# Nanobody mutations against a ribonuclease P protein

An aspartate in a loop stands out at this site on the ribonuclease P protein component from Nitrosomonas: it carries a negative charge close to the arginines of a neighbouring loop. Alongside runs a helix that mixes hydrophobic and acidic side chains. All structures here were computed, and every effect on binding comes from calculation rather than measurement.

Target sequence: MFFIFRFAEIQSLPKNCRLHKASEFSAIINSKCQISGDLLQIYTKPNGLGYARLGLIVSKKFERHATRRNRIKRILRETFRRKRGRDKIKEMDWLIRLRRPMIKSESKGLVTEMQLIMLELSDVTINN

Starting nanobody: EVQLVESGGGLVQAGGSLRLSCVASGISIGNKFLAWYRQPPGNERDWVATISYRHALYADSVKGRFTVSRDNAKNTLYLQMNSLEPEDTATYYCWDSSRRIWGQGTLVTVSS

Folding the sequences together gives this model.
Amino acid sequence: MFFIFRFAEIQSLPKNCRLHKASEFSAIINSKCQISGDLLQIYTKPNGLGYARLGLIVSKKFERHATRRNRIKRILRETFRRKRGRDKIKEMDWLIRLRRPMIKSESKGLVTEMQLIMLELSDVTINN
Amino acid sequence: EVQLVESGGGLVQAGGSLRLSCVASGISIGNKFLAWYRQPPGNERDWVATISYRHALYADSVKGRFTVSRDNAKNTLYLQMNSLEPEDTATYYCWDSSRRIWGQGTLVTVSS
């Protein structure tokens, strides 16, 4: 029976679930709810909107080629899309920043790291 | 100077259980992302499980049968493997992503 997260599993991440403004990015970066992994720094902040939003930073400093930056962003957005219907990540803005260069073979590690950091941050945010 | 040493592998019958250990030296494993990988004979290394401070993720092929855990006082990462299948036959490695180091591996053979 497929009744869980039907929109999250079928559809791409809607544009209203994406962060757009520099002020939104700055507010999240200054939050106390953040964790650094090996590949990613992830920040989160309550937003009061009833749904989760996502901002991504993949710097030219760490990946010069636009097509490769877009591939990394697509992986992160797809991972987020699969998670955005969960209660623990609802009403949160999320900012995910690549913090070092990565190679193609690290793509599975990227997904795993993102998922674990988001779980850790959801635990801390909920328990506050 | 930093080392990860796996142990606990061996020969086991299908349906059986094993617990693997990975003892770390030269680093503290507390609050680190640590992982188990396995390399079946003639194949590439496959991800098995990763643990953070309070959470763990598992490959679909091992969910419900394997449990990763750690003991910070013993500086040791564990993999409890239950309901073993012949397809679980592999050399098992622990991995520290923050330092990008592997252990030497421990062989698990599951006979039918």

Numbering is sequential along each chain, with no antibody scheme applied. At the start, binder F33, W47, T50 and L57 covered the helix around target T112, L116 and I117. CDR2 made polar contacts with target E120 and D123, while CDR3 met the loop aspartate, D38. Both chains have an R100, so I specify which is meant. All mutations are in the binder.

## CDR3 beside the target's loops

R100→D, in CDR3, made the modelled interaction much weaker than in the starting design. The binder's arginine had formed a salt bridge with target D38, despite lying against the like-charged target R100. With aspartate, no reliable binding pose emerged. Losing the bridge and bringing another negative charge near D38 probably outweighed any attraction to the target's arginine.

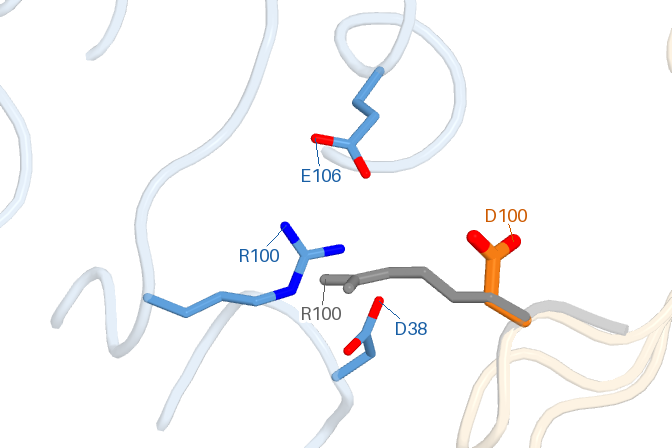
R100→D laid onto the earlier design's pose near target D38, R100 and E106, with the old side chain gray, the new one orange and target residues blue. Each close-up shows one of several predicted models, with close polar atoms joined by dashes; the text goes by what most predictions agree on, which may be fewer bonds.

## CDR2 and CDR3 along the helix and loops

With H55→Y/S97→Q, the modelled interaction got stronger, and this mutant became the best design so far. In CDR2, tyrosine kept the histidine's packing against target L119 and E120 and its hydrogen bond to D123. In CDR3, S97 had rested on target D38, whereas the longer glutamine reached G109 and hydrogen-bonded to E113 on the helix. Binder S98 now touched D38, and binder R100 gained a salt bridge to target E106. The glutamine's reach is a plausible explanation, but the two mutations arrived together and neither can take sole credit.

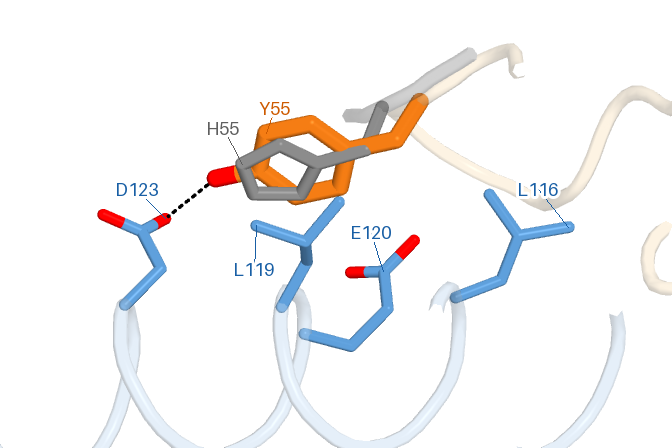
H55→Y with target L116, L119, E120 and D123.

Adding S52→G in CDR2 strengthened the modelled interaction again and was carried forward. Serine had contacted target L116 and hydrogen-bonded to E120, while glycine only grazed L116. Elsewhere, binder F33 gained contact with target G37, and binder Y53 settled against I35 and hydrogen-bonded to the S36 backbone. Removing the side chain may have let the binder sit more snugly, enough to repay the lost bond.

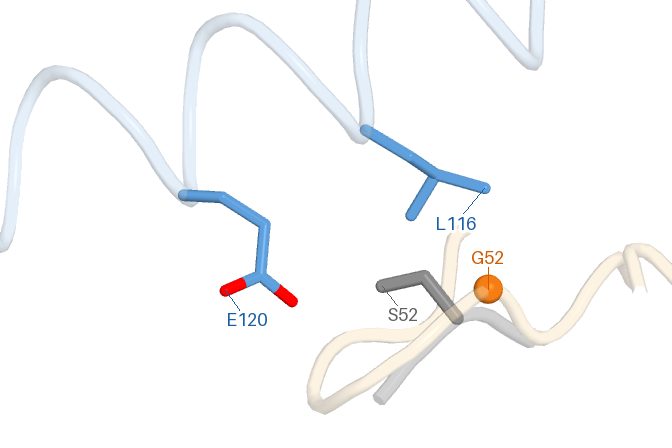
S52→G with target L116 and E120.

S98→G in CDR3 also gave a stronger modelled interaction and joined the best design so far. Serine had only brushed target D38 and R100, but glycine hydrogen-bonded to both through its backbone. Binder Q97 traded a hydrogen bond to D38 for packing against it and made a backbone bond to target R100. Binder R100 also bonded to the target P101 backbone. Glycine's small size and flexibility probably let the main chain approach these loops closely.

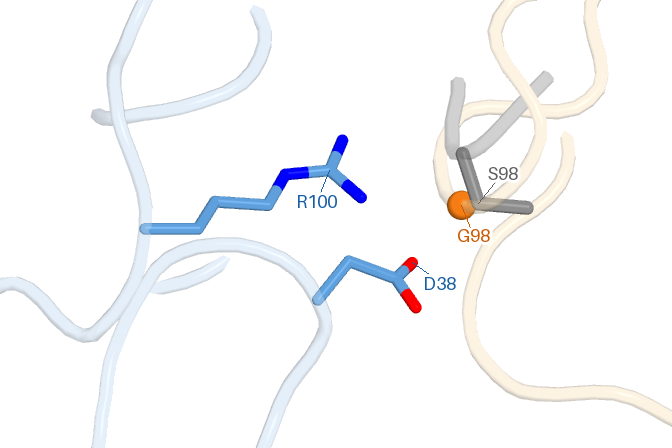
S98→G with target D38 and R100.

## The CDR1 and CDR2 flank

Y53→G left the modelled interaction about the same and was not kept. This CDR2 tyrosine had lain against target I35 and E120 and hydrogen-bonded to the S36 backbone, while glycine retained just a light touch on E120. The ring's contacts were apparently dispensable, which also makes them an unlikely explanation for the gain from S52→G.

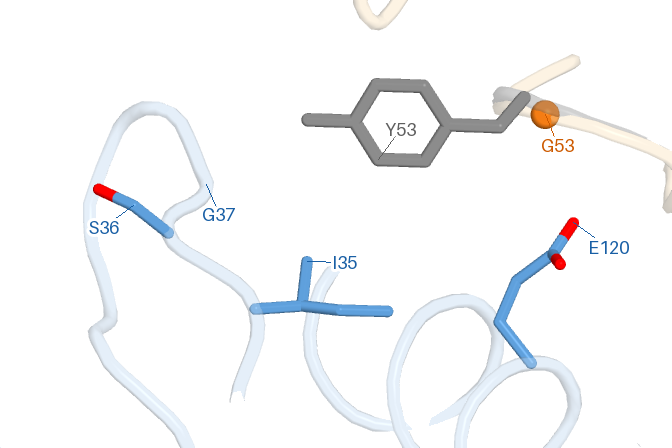
Y53→G with target I35, S36, G37 and E120.

The modelled interaction was essentially unchanged by S28→D in CDR1, so serine stayed. Neither residue made lasting contact with the target, leaving the new charge without a partner. Binder Q97 lost its packing against target D38 at no evident cost.

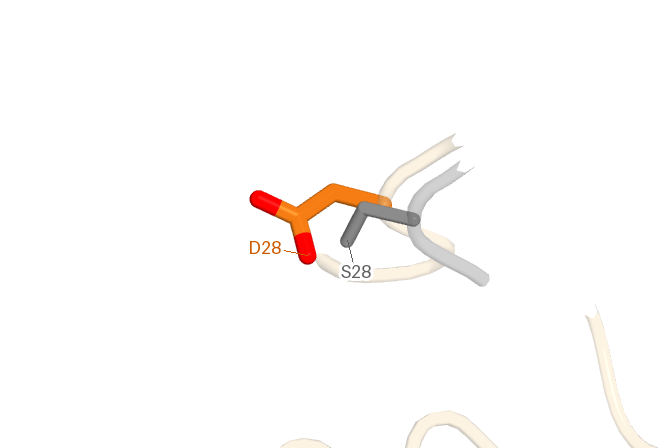
S28→D, with no target residue close enough to be drawn.

## The CDR3 loop and the CDR2 aromatics

G98→E weakened the modelled interaction sharply. Glutamate kept the backbone hydrogen bond to target D38 and pressed against that residue, but lost glycine's bond to target R100. Binder Q97 also came away from D38. A side chain here probably obstructed the close approach, and an acidic one was a poor match for the aspartate.

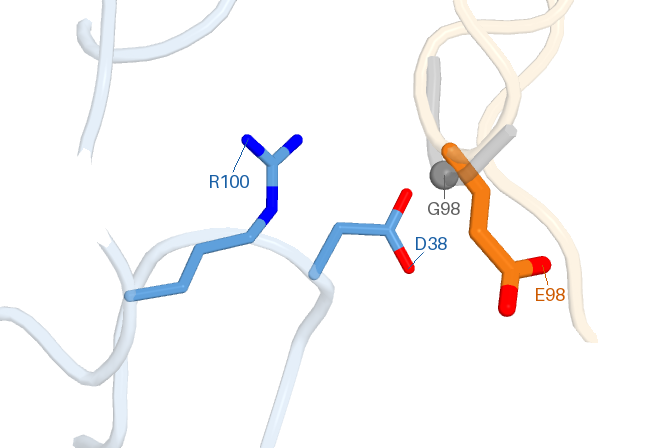
G98→E with target D38 and R100.

R100→D, now made on the best design so far, again left the modelled interaction far weaker. In this background the binder's arginine had formed a salt bridge with target E106 and a hydrogen bond to the P101 backbone. The aspartate mutant had no dependable pose. The arginine's acidic partner had changed since the start, but reversing the charge was poorly tolerated in both settings.

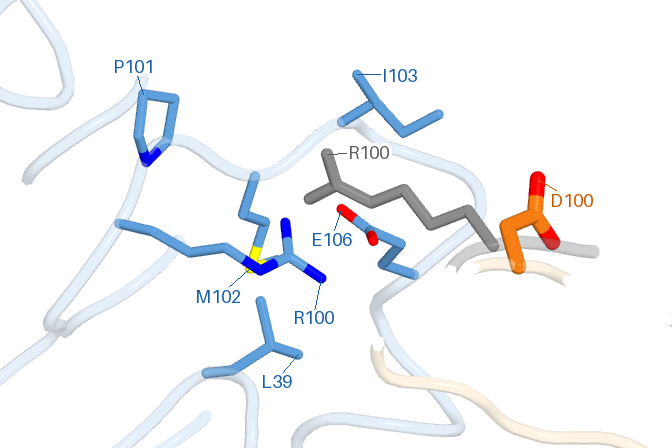
R100→D with target L39, R100, P101, M102, I103 and E106.

Y53→F made no appreciable difference to the modelled interaction and was set aside. Phenylalanine preserved the packing against target I35 and E120 but, lacking the hydroxyl, lost the hydrogen bond to the S36 backbone. As with glycine at this position, that bond seemed to contribute little.

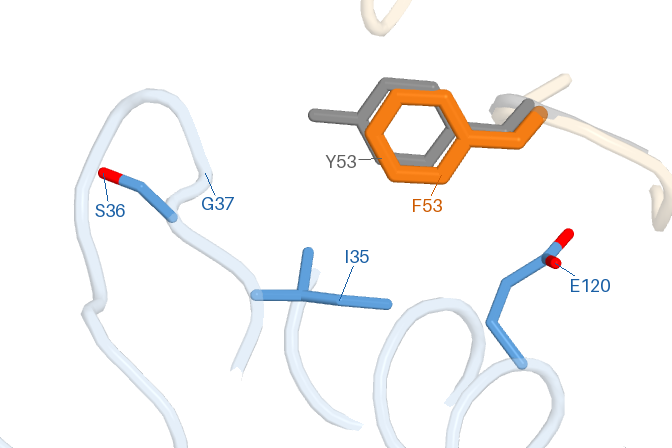
Y53→F with target I35, S36, G37 and E120.

For Y55→H/G98→A, the modelled interaction was much weaker. Histidine still lay against target L119, E120 and D123, with its hydrogen bonding moved from D123 to E120. Alanine touched target D38 but lost the backbone bonds to D38 and target R100, and binder Q97 lost its own backbone bond to that arginine. Crowding at position 98 would fit the serine and glutamate results, though the accompanying histidine prevents a firm assignment.

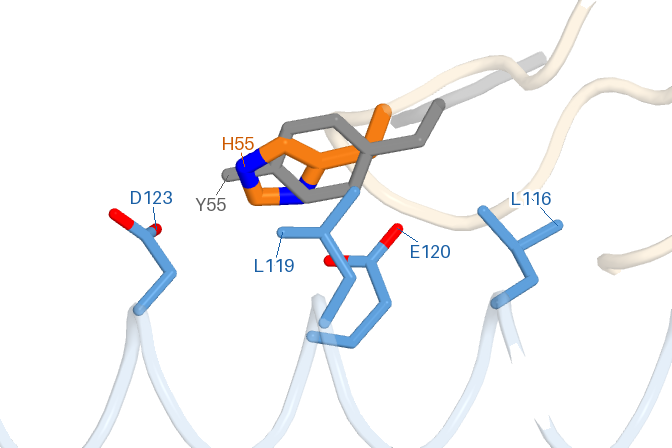
Y55→H with target L116, L119, E120 and D123.

I29→L/Y53→G held the modelled interaction roughly level and was not adopted. In CDR1, neither isoleucine nor leucine at position 29 engaged the target steadily. Glycine at 53 again gave up the contacts with target I35 and S36, with much the same result as when it was tried alone.

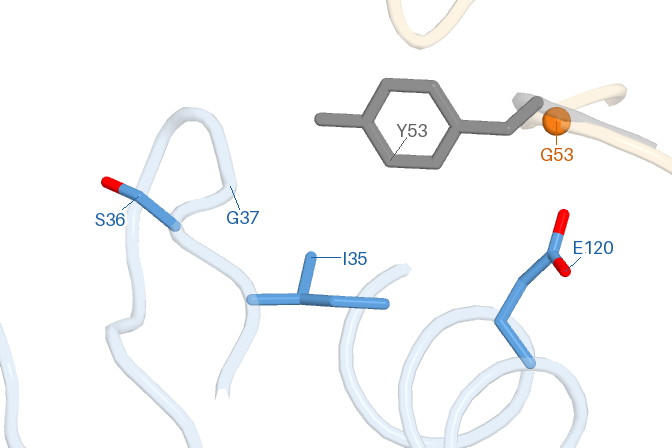
Y53→G, from the mutant also carrying I29→L, with target I35, S36, G37 and E120.

A much weaker modelled interaction followed R100→H. Histidine only skimmed target R100 and E106, replacing neither the E106 salt bridge nor the P101 backbone bond. Binder Q97 and G98 also lost their backbone bonds to target R100. Shorter than arginine and mostly uncharged at neutral pH, histidine probably could not hold this part of CDR3 in place.

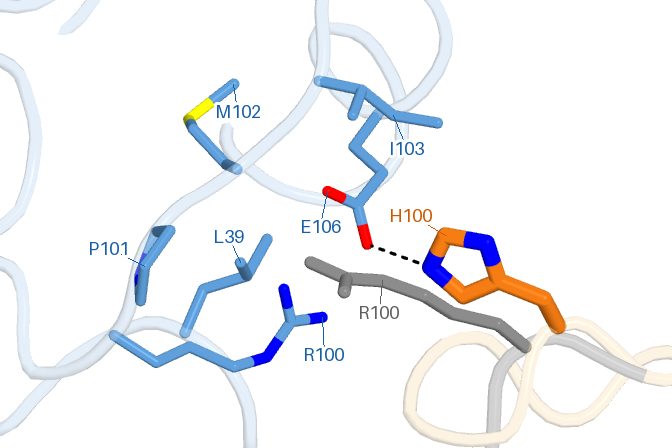
R100→H with target L39, R100, P101, M102, I103 and E106.

N31→R/Y53→G produced about the same modelled interaction, and the best design so far stayed as it was. Like the asparagine it replaced in CDR1, the arginine found no steady partner, and glycine at 53 merely brushed target E120. Extra positive charge seemed to offer nothing without an acidic residue to pair with.

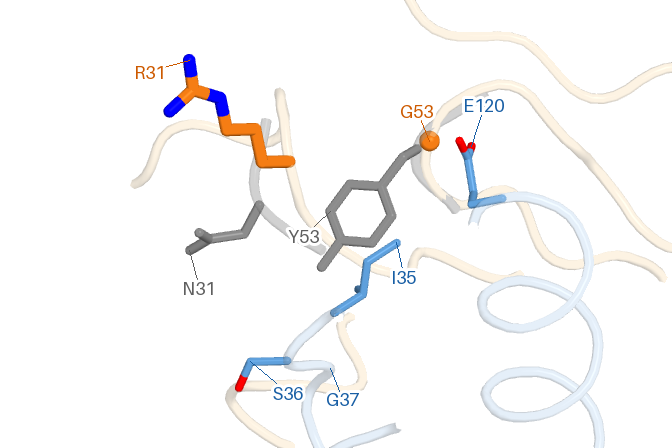
N31→R/Y53→G with target I35, S36, G37 and E120.

## The charged patches of the interface

R54→V/W95→K made the modelled interaction far weaker. In CDR2, R54 had formed salt bridges with target E120 and D123, which valine cannot do. In CDR3, W95 had scarcely touched target E106, although swapping a large aromatic for lysine could disturb the binder's own packing. No convincing pose was found. The lost bridges are an obvious suspect, but neither mutation was tested alone.

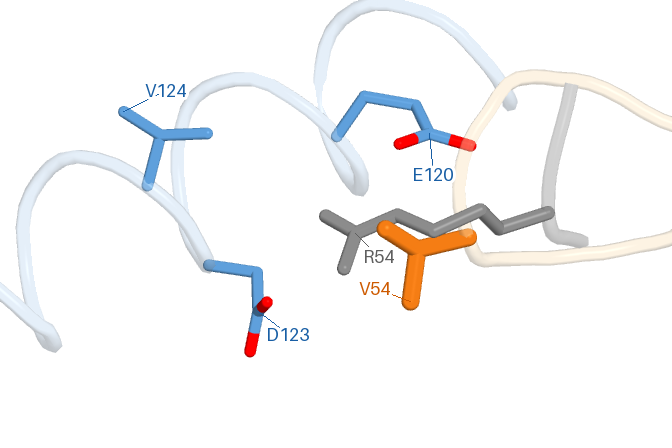
R54→V with target E120, D123 and V124.

The modelled interaction weakened greatly with R100→W. The binder's arginine had linked target E106 and the P101 backbone, whereas the tryptophan mutant could not be placed on the target with confidence. Bulk was apparently no substitute for a flexible side chain with a positive tip.

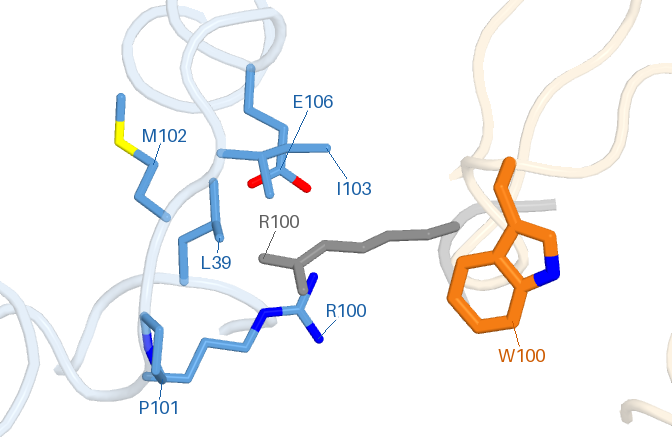
R100→W laid onto the earlier design's pose, with target L39, R100, P101, M102, I103 and E106.

R100→S likewise gave a much weaker modelled interaction. Serine made no lasting target contact in place of the bonds to E106 and P101, and the binder shifted. New hydrogen bonds from CDR2 to target E120 did not compensate. With acidic, aromatic and small polar replacements all faring poorly, arginine's combination of reach and charge was the likely requirement.

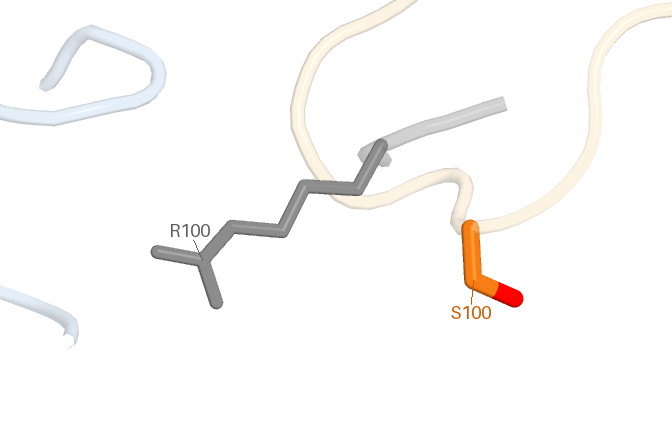
R100→S with the old binder laid onto the new pose and no target residue close enough to be drawn.

With K32→T in CDR1, the modelled interaction became far weaker. Lysine had lain along target G37 and D38 and hydrogen-bonded to the G37 backbone, despite the nearby positive charge of target R99. Threonine kept none of these contacts. The pose moved, and binder F33 and W47 lost contact with target E113 and K108, respectively. The long lysine probably helped fix the binder's orientation against the loop.

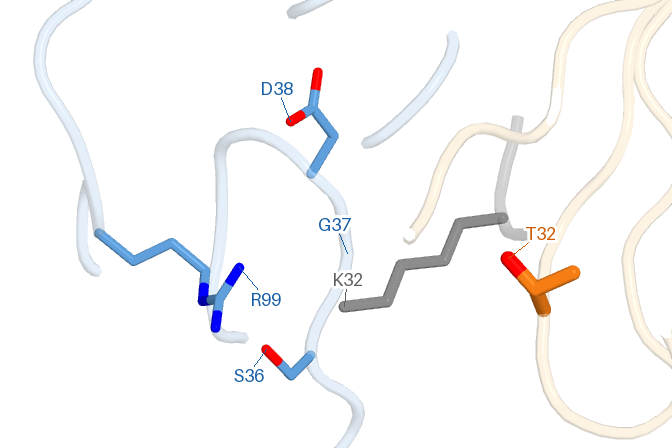
K32→T with target S36, G37, D38 and R99.

G98→D weakened the modelled interaction by a wide margin. Aspartate placed its negative charge against target D38 and lost glycine's backbone bonds to D38 and target R100. The bonds from binder Q97 to target R100 and from binder R100 to target P101 disappeared too. Repulsion probably added to the crowding suggested by the other side chains tried here.

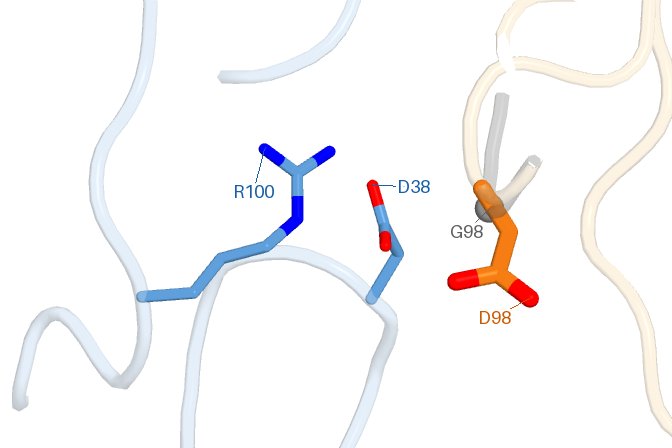
G98→D with target D38 and R100.

## The whole interface

The best design overall carried S52→G/H55→Y/S97→Q/S98→G. Its modelled interaction was much stronger than the starting design's, and its interface was predicted with confidence.

Final nanobody: EVQLVESGGGLVQAGGSLRLSCVASGISIGNKFLAWYRQPPGNERDWVATIGYRYALYADSVKGRFTVSRDNAKNTLYLQMNSLEPEDTATYYCWDQGRRIWGQGTLVTVSS

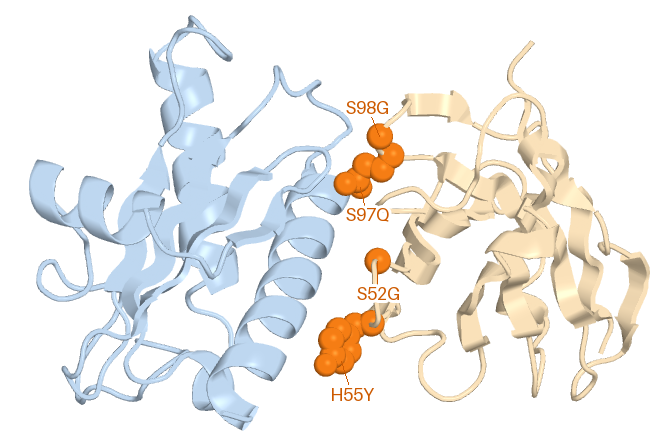
The final complex, with the target pale blue, the binder pale orange and the side chains that differ from the start shown as orange spheres.

At the target's loops, the predictions favor a close backbone approach flanked by long, positive side chains. That means glycine at binder position 98 against target D38 and R100, arginine at 100 reaching target E106 and P101, and lysine at 32 along target G37 and D38.

On the helix, the favored design covers target T112, L116 and I117 with binder F33, W47, T50 and L57, although these were never varied. Glycine was preferred to serine at 52. Binder R54 and Y55 meet the acidic E120 and D123, and Q97 bonds to E113, but the evidence for those positions comes only from paired mutations.

Binder positions 28, 29, 31 and 53 tolerated the changes tried without a predicted gain. The predictions argue against side chains at 98, especially acidic ones, against replacing binder R100, and against shortening K32 to threonine.